# Side-chain substitutions in a minibinder against Rex

The binding site on Rex, a redox-sensing transcriptional repressor from Bacillota, mixes aromatic and aliphatic side chains with polar and charged ones. A binder must shield the nonpolar surface from water while compensating any polar group that it covers.

Target sequence: MKKYSISKQALQRLPSYLNYLNWAKRENVKNISSPTIASDLKLNEVQVRKDLAAISSTGGKPRLGYNVDTLISDIKVFLGYDETDKAVLIGAGQLGRALLSYNGYEDYGLEIVAAFDVDNAVVGKKFKGKPIYHIDMLDRVCKKNNIHIGIITVSAENAQEACDKLVECGILAIWNFAPCHLVVPDNILVQHENTAASLAFLSMHLREKMKNEK

Starting minibinder, 94 residues: STLLDRLVHQQFLAEIGFRAYLIDQGVDEERLDRLGKAFGKAATKAASDFFKENNDDIPFSITAKVDKDYNATVSVKRGDEVVAEAKSKDYIVN

A model of the two together, with the target as the first chain:
């Protein structure tokens, strides 16, 4: 992958392009033009064209523009997101440790590098080879490892605070397992999981069967 | 999203729930992978069998019955009807 020199200001716009293009992909947009991106983001069209030309591996095509999937990939490579996506996990309770224990993430190009908690009973320990740090270490770990994905497993009443800390640490994508909605800046992607129905249903069957077998 | 994508996602959530259950029961970390992978394979098998028979947007659920040794029977249900089933014991790897 070739990287071209771009200004600091152009570099600061790349996350906004990425967020916009991910939204466009969710809306099933296959190709998009620089004028459309500029219009929708309220940016100068010449500036957007220069930014995309500097980062695009294939370049735009006349009348078709840029392939959305390819452009997302190119921006990720330029930003250094193209290898295994590294994540941090907030909350080292049962759900958090269950997620830490899961070993299928590699098939999706994901690695959880550490969990974070405030509870001194768990901080300093490891679970399945992953360290559990105090939440005060979050920024240092995220910066050192170039981490942009955060996973929230804390209770609903603590989830917004955890979210806010992740965003301050440079997290761009949040996988929310807490049973609540999160308020985030426009450039942050949130995937909400409705785990309550599945976990409650499974737990009810497990408890009922254990009672009957005693 | 497709029926397959939703079923695969439910398999993941079911395995996470099973691992959380094992942790709650005090099962050693060293057993989590063997039991969890066996459960995941059983869930995958049941889902695959369900998908072959069902290609519509009808609600379904994944349930498990777990014995005292933490072996599970994983079932895909529509309402009360079991439409696919697999046993985690069949996927234990030594």
């Amino acid at each position: 992958m070739k990287k071209y020199s771009i200004s600091k200001q152009a570099l600061q716009r790349l996350p906004s392009y990425l967020n916009y293009l991910n939204w466009a992909k969710r809306e099933n947009v296959k190709n998009i033009s620089s004028p459309t991106i500029a219009s929708d983001l309220k940016l100068n069209e010449v500036q957007v064209r220069k930014d995309l030309a500097a980062i695009s591996s294939t370049g735009g095509k006349p009348r078709l523009g840029y392939n959305v999937d390819t452009l997302i990939s190119d921006i990720k490579v330029f930003l250094g997101y193209d290898e295994t996506d590294k994540a941090v996990l907030i909350g080292a309770g049962q759900l958090g440790r269950a997620l830490l224990s899961y070993n299928g993430y590699e098939d999706y190009g994901l690695e959880i590098v550490a969990a974070f908690d405030v509870d001194n009973a768990v901080v300093g320990k490891k679970f399945k080879g992953k360290p559990i740090y105090h939440i005060d270490m979050l920024d240092r770990v995220c910066k050192k490892n170039n981490i942009h994905i955060g996973i929230i497993t804390v209770s609903a009443e603590n989830a917004q605070e955890a979210c806010d800390k992740l965003v301050e640490c440079g997290i761009l994508a949040i996988w929310n397992f807490a049973p609540c909605h999160l308020v985030v800046p426009d450039n942050i992607l949130v995937q909400h999981e409705n785990t309550a129905a599945s976990l409650a249903f499974l737990s009810m069957h497990l408890r009922e069967k254990m009672k009957n077998e005693k | 999203s497709t029926l397959l994508d939703r079923l695969v996602h439910q398999q993941f959530l079911a395995e996470i729930g099973f691992r959380a259950y094992l942790i709650d029961q005090g099962v050693d970390e060293e057993r989590l992978d063997r039991l969890g992978k066996a459960f995941g394979k059983a869930a995958t098998k049941a889902a695959s069998d369900f998908f072959k028979e069902n290609n519509d947007d009808i609600p379904f659920s994944i349930t498990a019955k777990v014995d005292k040794d933490y072996n599970a029977t994983v079932s895909v249900k529509r309402g009360d009807e079991v439409v696919a089933e697999a046993k985690s014991k069949d996927y234990i790897v030594n």

All structures and outcomes here are computed rather than measured, with each effect obtained by comparing predicted interfaces. Each candidate is made from, and judged against, the best design so far, called the baseline.

1. When E29W is applied, binding should weaken greatly. In the baseline, Glu29 of the binder's second helix lies against target Phe127 and hydrogen-bonds to the backbone of target Lys128. The tryptophan variant cannot be placed reliably, perhaps because a bulky indole cannot accept a hydrogen bond as the carboxylate does.

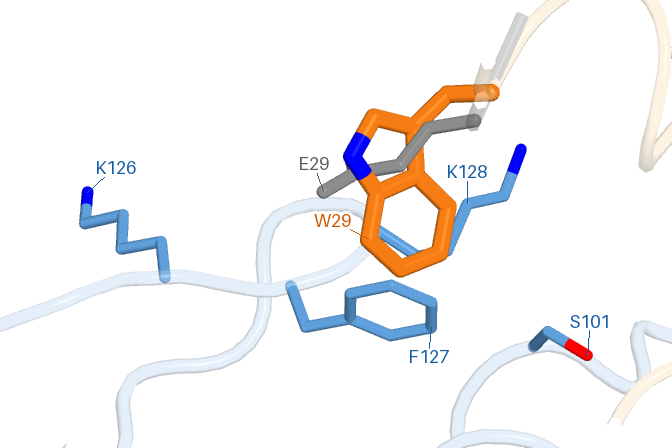
E29W overlaid on the baseline pose, with the old side chain gray, the new one orange, and target Ser101, Lys126, Phe127 and Lys128 blue. Here and below, any dashes link polar atoms that lie close in one sampled model; the discussion ignores those that don't recur across predictions.

2. Modeling suggests that, upon L32A, the binder loses much of its affinity. Leu32, about a turn further along the second helix, also rests on target Phe127. With alanine, no dependable binding arrangement emerges. A methyl group is probably too short to cover the aromatic ring.

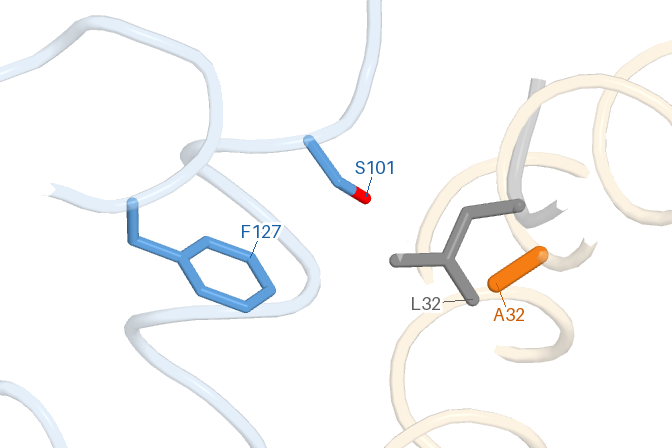
L32A overlaid on the baseline pose, beside target Ser101 and Phe127.

3. The candidate carrying L13R, I16L and R19M is predicted to bind far more weakly than the baseline. In the binder's first helix, Leu13 grazes the target around Phe177, Ile16 fits against target Ala98, Leu99 and Tyr102, and Arg19 hydrogen-bonds to target Ser101. The variant has no trustworthy placement. Added charge, altered branching or lost hydrogen bonds could each be responsible.

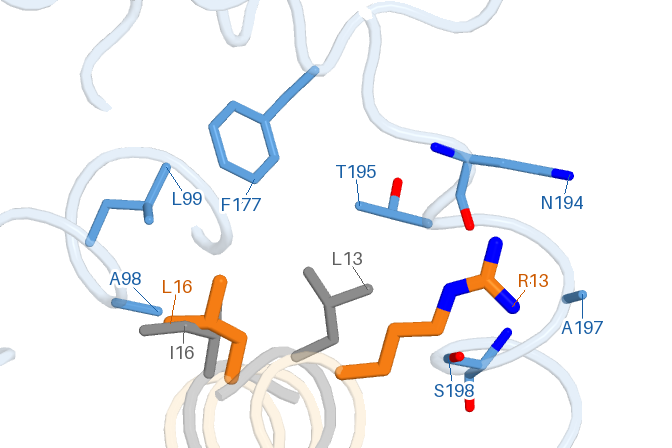
I16L and L13R overlaid on the baseline pose, among target residues including Ala98, Leu99, Phe177 and Ser198.

4. With I23D, contact with the target should weaken sharply. Ile23 of the first helix nestles among target Gln94, Arg97, Ala98 and Phe127, whereas the aspartate variant's position is uncertain. The likely cost is stripping water from a carboxylate while giving up nonpolar contact, which the nearby arginine apparently cannot repay.

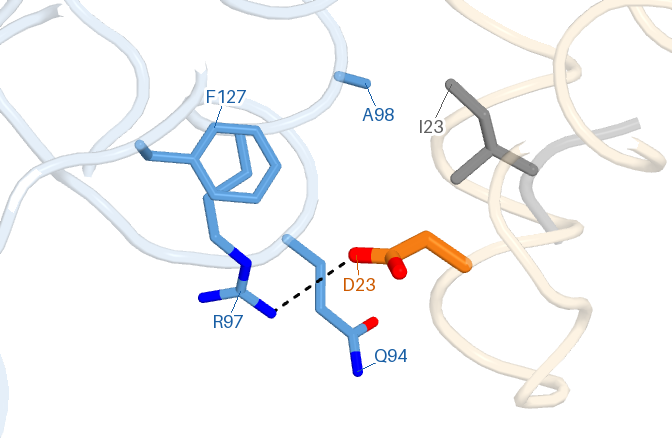
I23D with target Gln94, Arg97, Ala98 and Phe127.

5. Modeling suggests that the binder retains its affinity upon I16V. Valine, one carbon smaller, keeps the first helix in contact with target Leu99 but gives up target Ala98 and Tyr102. A smaller branched hydrophobe seems sufficient here, but it offers no advantage, so the starting design remains the baseline.

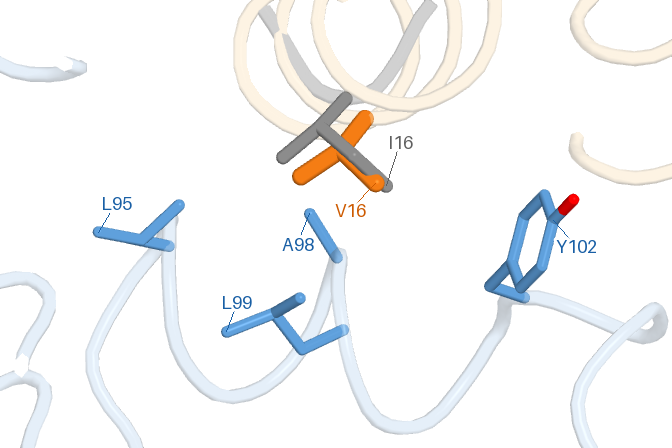
I16V, with the old binder overlaid on the new pose, near target Leu95, Ala98, Leu99 and Tyr102.

6. Combining I23L, A64Y and K65Y gives a candidate predicted to bind far more strongly. Binder Leu23 keeps contact with target Arg97, Ala98 and Phe127 but not Gln94. On the binder's first strand, where Ala64 made only glancing contact and Lys65 nothing persistent, Tyr64 meets target Met204 and Tyr65 meets target Lys211. Elsewhere, binder Leu4 reaches target Asn19, and binder Gln11 hydrogen-bonds to target Trp23. The large rings may extend the buried surface, although this comparison isolates no single substitution. All three enter the baseline.

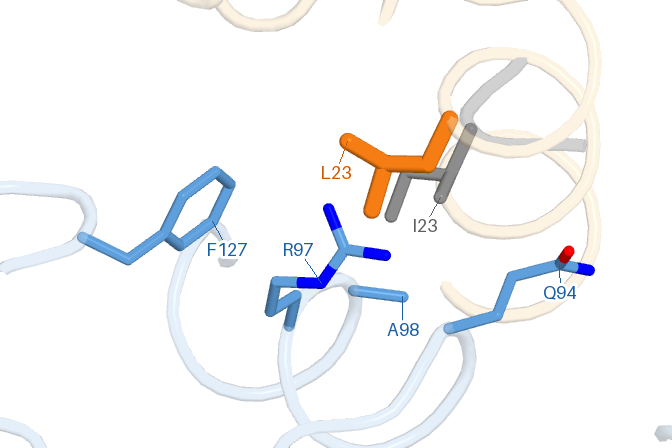
I23L, with the old binder overlaid on the new pose, near target Gln94, Arg97, Ala98 and Phe127.

7. When F18Y, K52G and D67E are applied, binding should persist about unchanged. Phe18 of the first helix touches target Met204, Lys52 of the second forms a salt bridge with target Asp40, and Asp67 of the first strand brushes target Glu208. None of their replacements holds a lasting contact. Gains elsewhere, including a hydrogen bond from binder Asp5 to target Ser16, may offset the losses. The baseline stands.

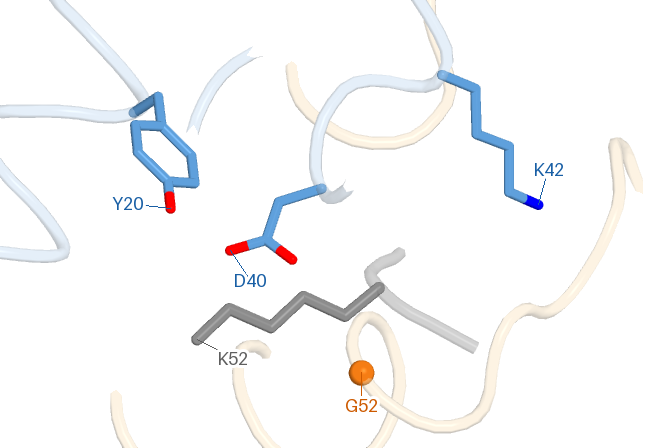
K52G with target Tyr20, Asp40 and Lys42.

8. Modeling indicates a large loss of affinity upon D24E and L32K. Asp24 of the first helix lies against target Gln94, and binder Leu32 against target Ser101 and Phe127. The variant cannot be positioned with confidence. Replacing leucine with a charged residue is a plausible cause, given the result for L32A, but the longer acid at position 24 may contribute.

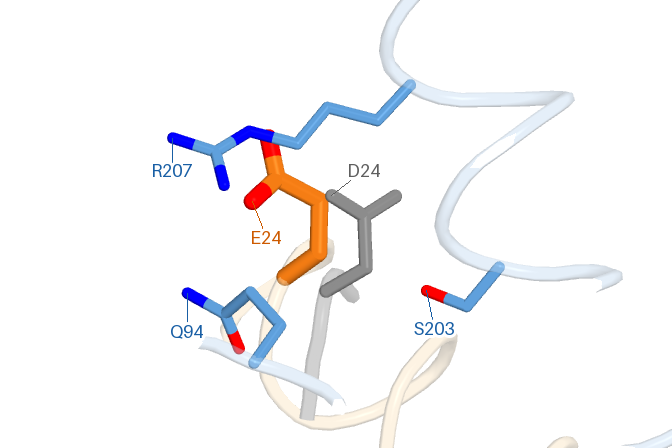
D24E with target Gln94, Ser203 and Arg207.

9. The candidate with G17V, K52E and Y65D is expected to bind about as strongly as the baseline. Val17 gives the first helix contact with target Ser198 and Leu202, where glycine only skimmed the surface. Binder Glu52 loses the salt bridge to target Asp40 and settles against target Trp23, close to the like charge of Glu27. Binder Asp65 gives up the tyrosine's contact with target Lys211. Gains and losses may cancel, and none of the substitutions is kept.

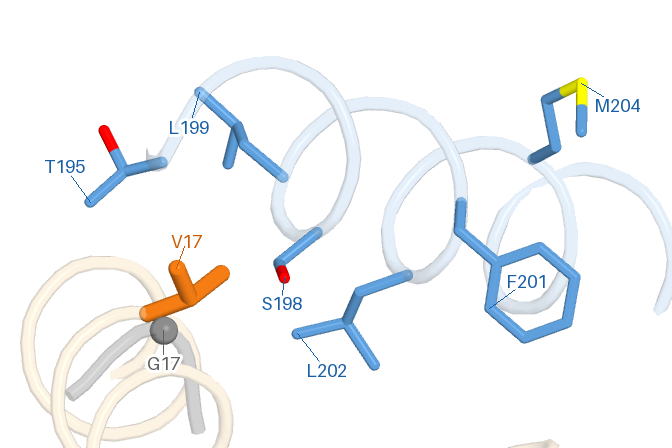
G17V among target residues including Ser198, Phe201, Leu202 and Met204.

10. When L23I restores the original residue, binding should stay much the same. Isoleucine touches target Arg97, Ala98 and Phe127 as leucine does, and regains Gln94. Either hydrophobe appears to suit this patch, which points to the tyrosine substitutions as the likelier source of the gain in candidate 6. The baseline keeps Leu23.

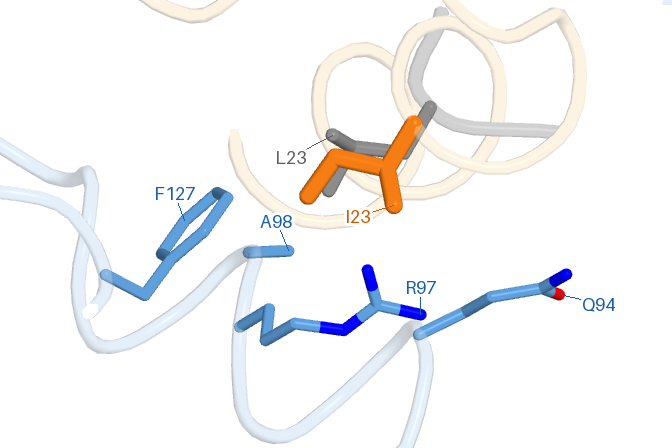
L23I with target Gln94, Arg97, Ala98 and Phe127.

11. Modeling suggests that affinity is retained upon T63V and K68E. On the first strand, the change from Thr63 to valine trades a marginal contact with target Arg207 for one with His205. In a binder loop, Glu68 loses the lysine's faint contact with target Glu208. Both positions seem peripheral, and neither change is adopted.

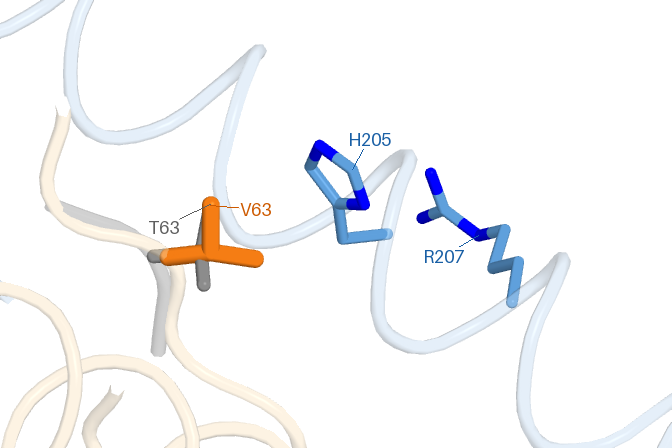
T63V with target His205 and Arg207.

12. The L13M candidate is predicted to match the baseline. Methionine preserves the first helix's contact with target Ala197 and also reaches target Phe177, while binder Phe12 parts from target Tyr105. The flexible side chain may simply redistribute nonpolar contact, and leucine stays.

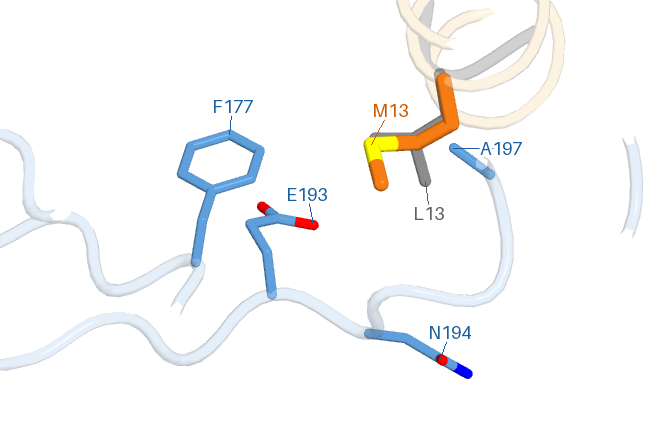
L13M with target Phe177, Glu193, Asn194 and Ala197.

13. With D5T and E53Q, binding should remain about level. In the first helix, Asp5 hydrogen-bonds to target Asn19, which threonine scarcely reaches. In the second, Gln53 brushes target Lys42 where glutamate had no regular partner, and the backbone of binder Asn54 gains a hydrogen bond to that lysine. These polar changes may balance, and the baseline is unchanged.

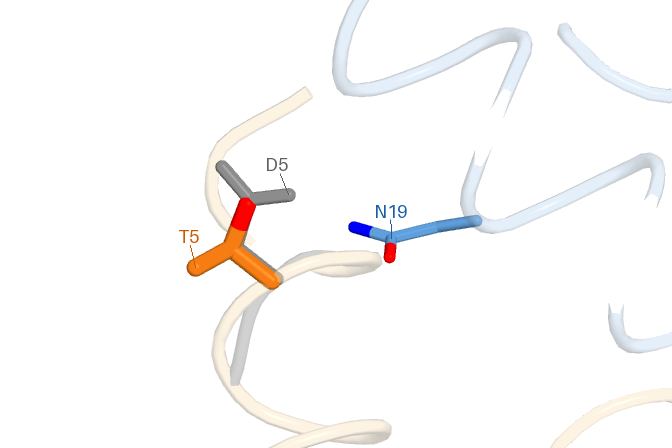
D5T with target Asn19.

14. Modeling suggests that, upon N55K, the binder gains affinity. Asn55, in a binder loop, only grazes target Lys42, whereas lysine lies against target Asp40. Its length and positive charge plausibly suit that acidic neighbor, although no salt bridge is assigned. The whole binder also shifts: its Asp5 gains a hydrogen bond to target Ser16, while its Phe12, Tyr21 and Lys52 lose some packing. The benefit may therefore not be purely local. N55K joins the baseline.

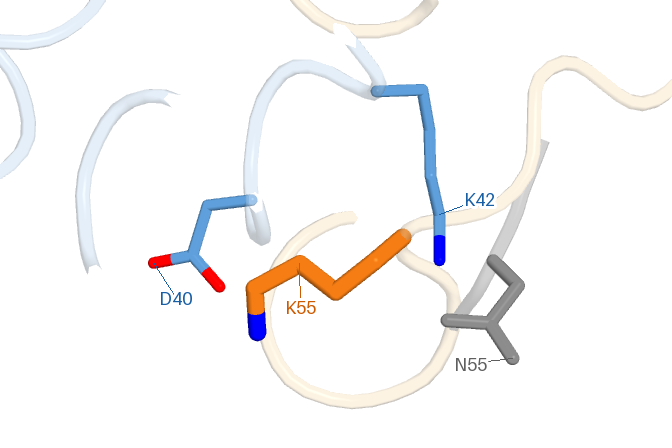
N55K, with the old binder overlaid on the new pose, near target Asp40 and Lys42.

15. The candidate with L23I and S48D is predicted to bind more strongly than the baseline. Binder position 23 keeps the same partners. Ser48 of the second helix hydrogen-bonds to target Trp23 and Glu27; aspartate instead rests against Trp23, bonds to it through the binder backbone, and forms a salt bridge with target Arg26. That pairing may outweigh repulsion between target Glu27 and binder Asp48 and Asp49. Because L23I alone was neutral on an earlier baseline, S48D is the likelier contributor. Both are carried forward.

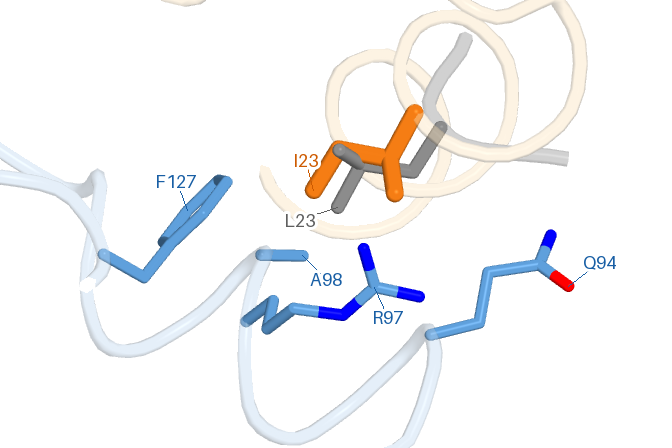
L23I beside target Gln94, Arg97, Ala98 and Phe127.

16. When L32P, D33S and K55T are applied, binding should weaken severely. In the baseline, binder Leu32 covers target Ser101 and Phe127, binder Asp33 hydrogen-bonds to target Asn103 and pairs with Lys128, and binder Lys55 meets target Asp40. No reliable complex emerges for the variant. Proline may distort the second helix, and the other substitutions remove complementary charges, but their effects cannot be separated. The candidate is set aside.

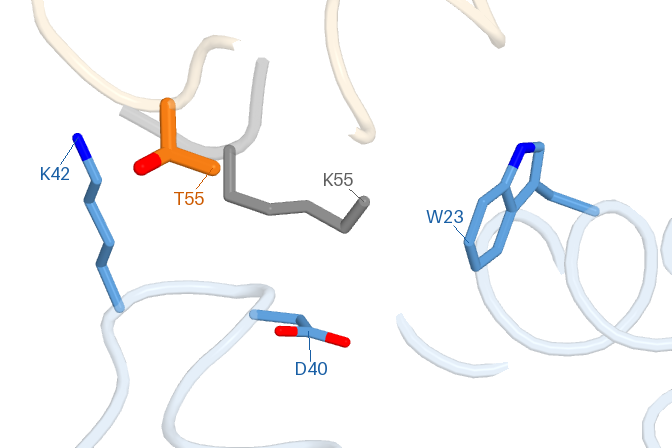
K55T with target Trp23, Asp40 and Lys42.

The best design overall is candidate 15, which has a confidently modeled interface and is predicted to bind far more strongly than the start. It carries S48D, N55K, A64Y and K65Y, with position 23 returned to isoleucine.

Final sequence: STLLDRLVHQQFLAEIGFRAYLIDQGVDEERLDRLGKAFGKAATKAADDFFKENKDDIPFSITYYVDKDYNATVSVKRGDEVVAEAKSKDYIVN

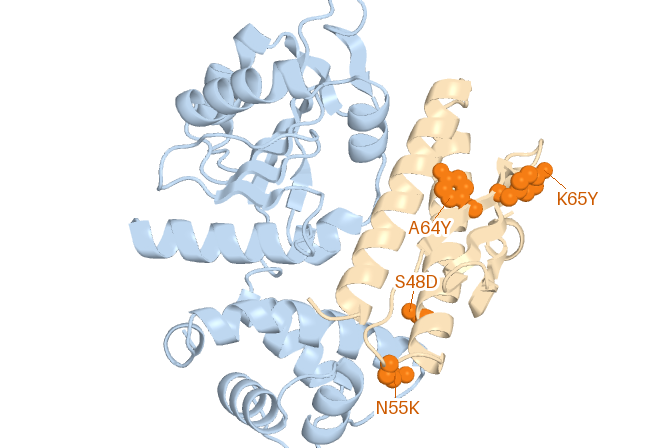
The final complex, with the target pale blue, the binder pale orange, and side chains that differ from the start as orange spheres.

Against Rex, the predictions favor a nonpolar center bordered by matched polar groups. The center calls for isoleucine or leucine at binder position 23 and leucine at 32, both against target Phe127, with isoleucine or valine at 16 against target Leu99. Around it, binder Arg19, Glu29 and Asp33 bond to the target at Ser101, Asn103 and Lys128 and seem worth preserving, although only Glu29 is tested alone.

At the edge, the predictions favor lysine at binder position 55 beside target Asp40, and probably aspartate at 48 beside target Arg26. Tyrosines at binder positions 64 and 65 accompany the largest gain, but neither holds a steady contact in the final model, so their role remains unexplained. The changes to avoid are those that disturb the cluster around target Phe127: an acid at binder position 23, a bulky ring at 29, and a small residue, or probably a charged or helix-breaking one, at 32.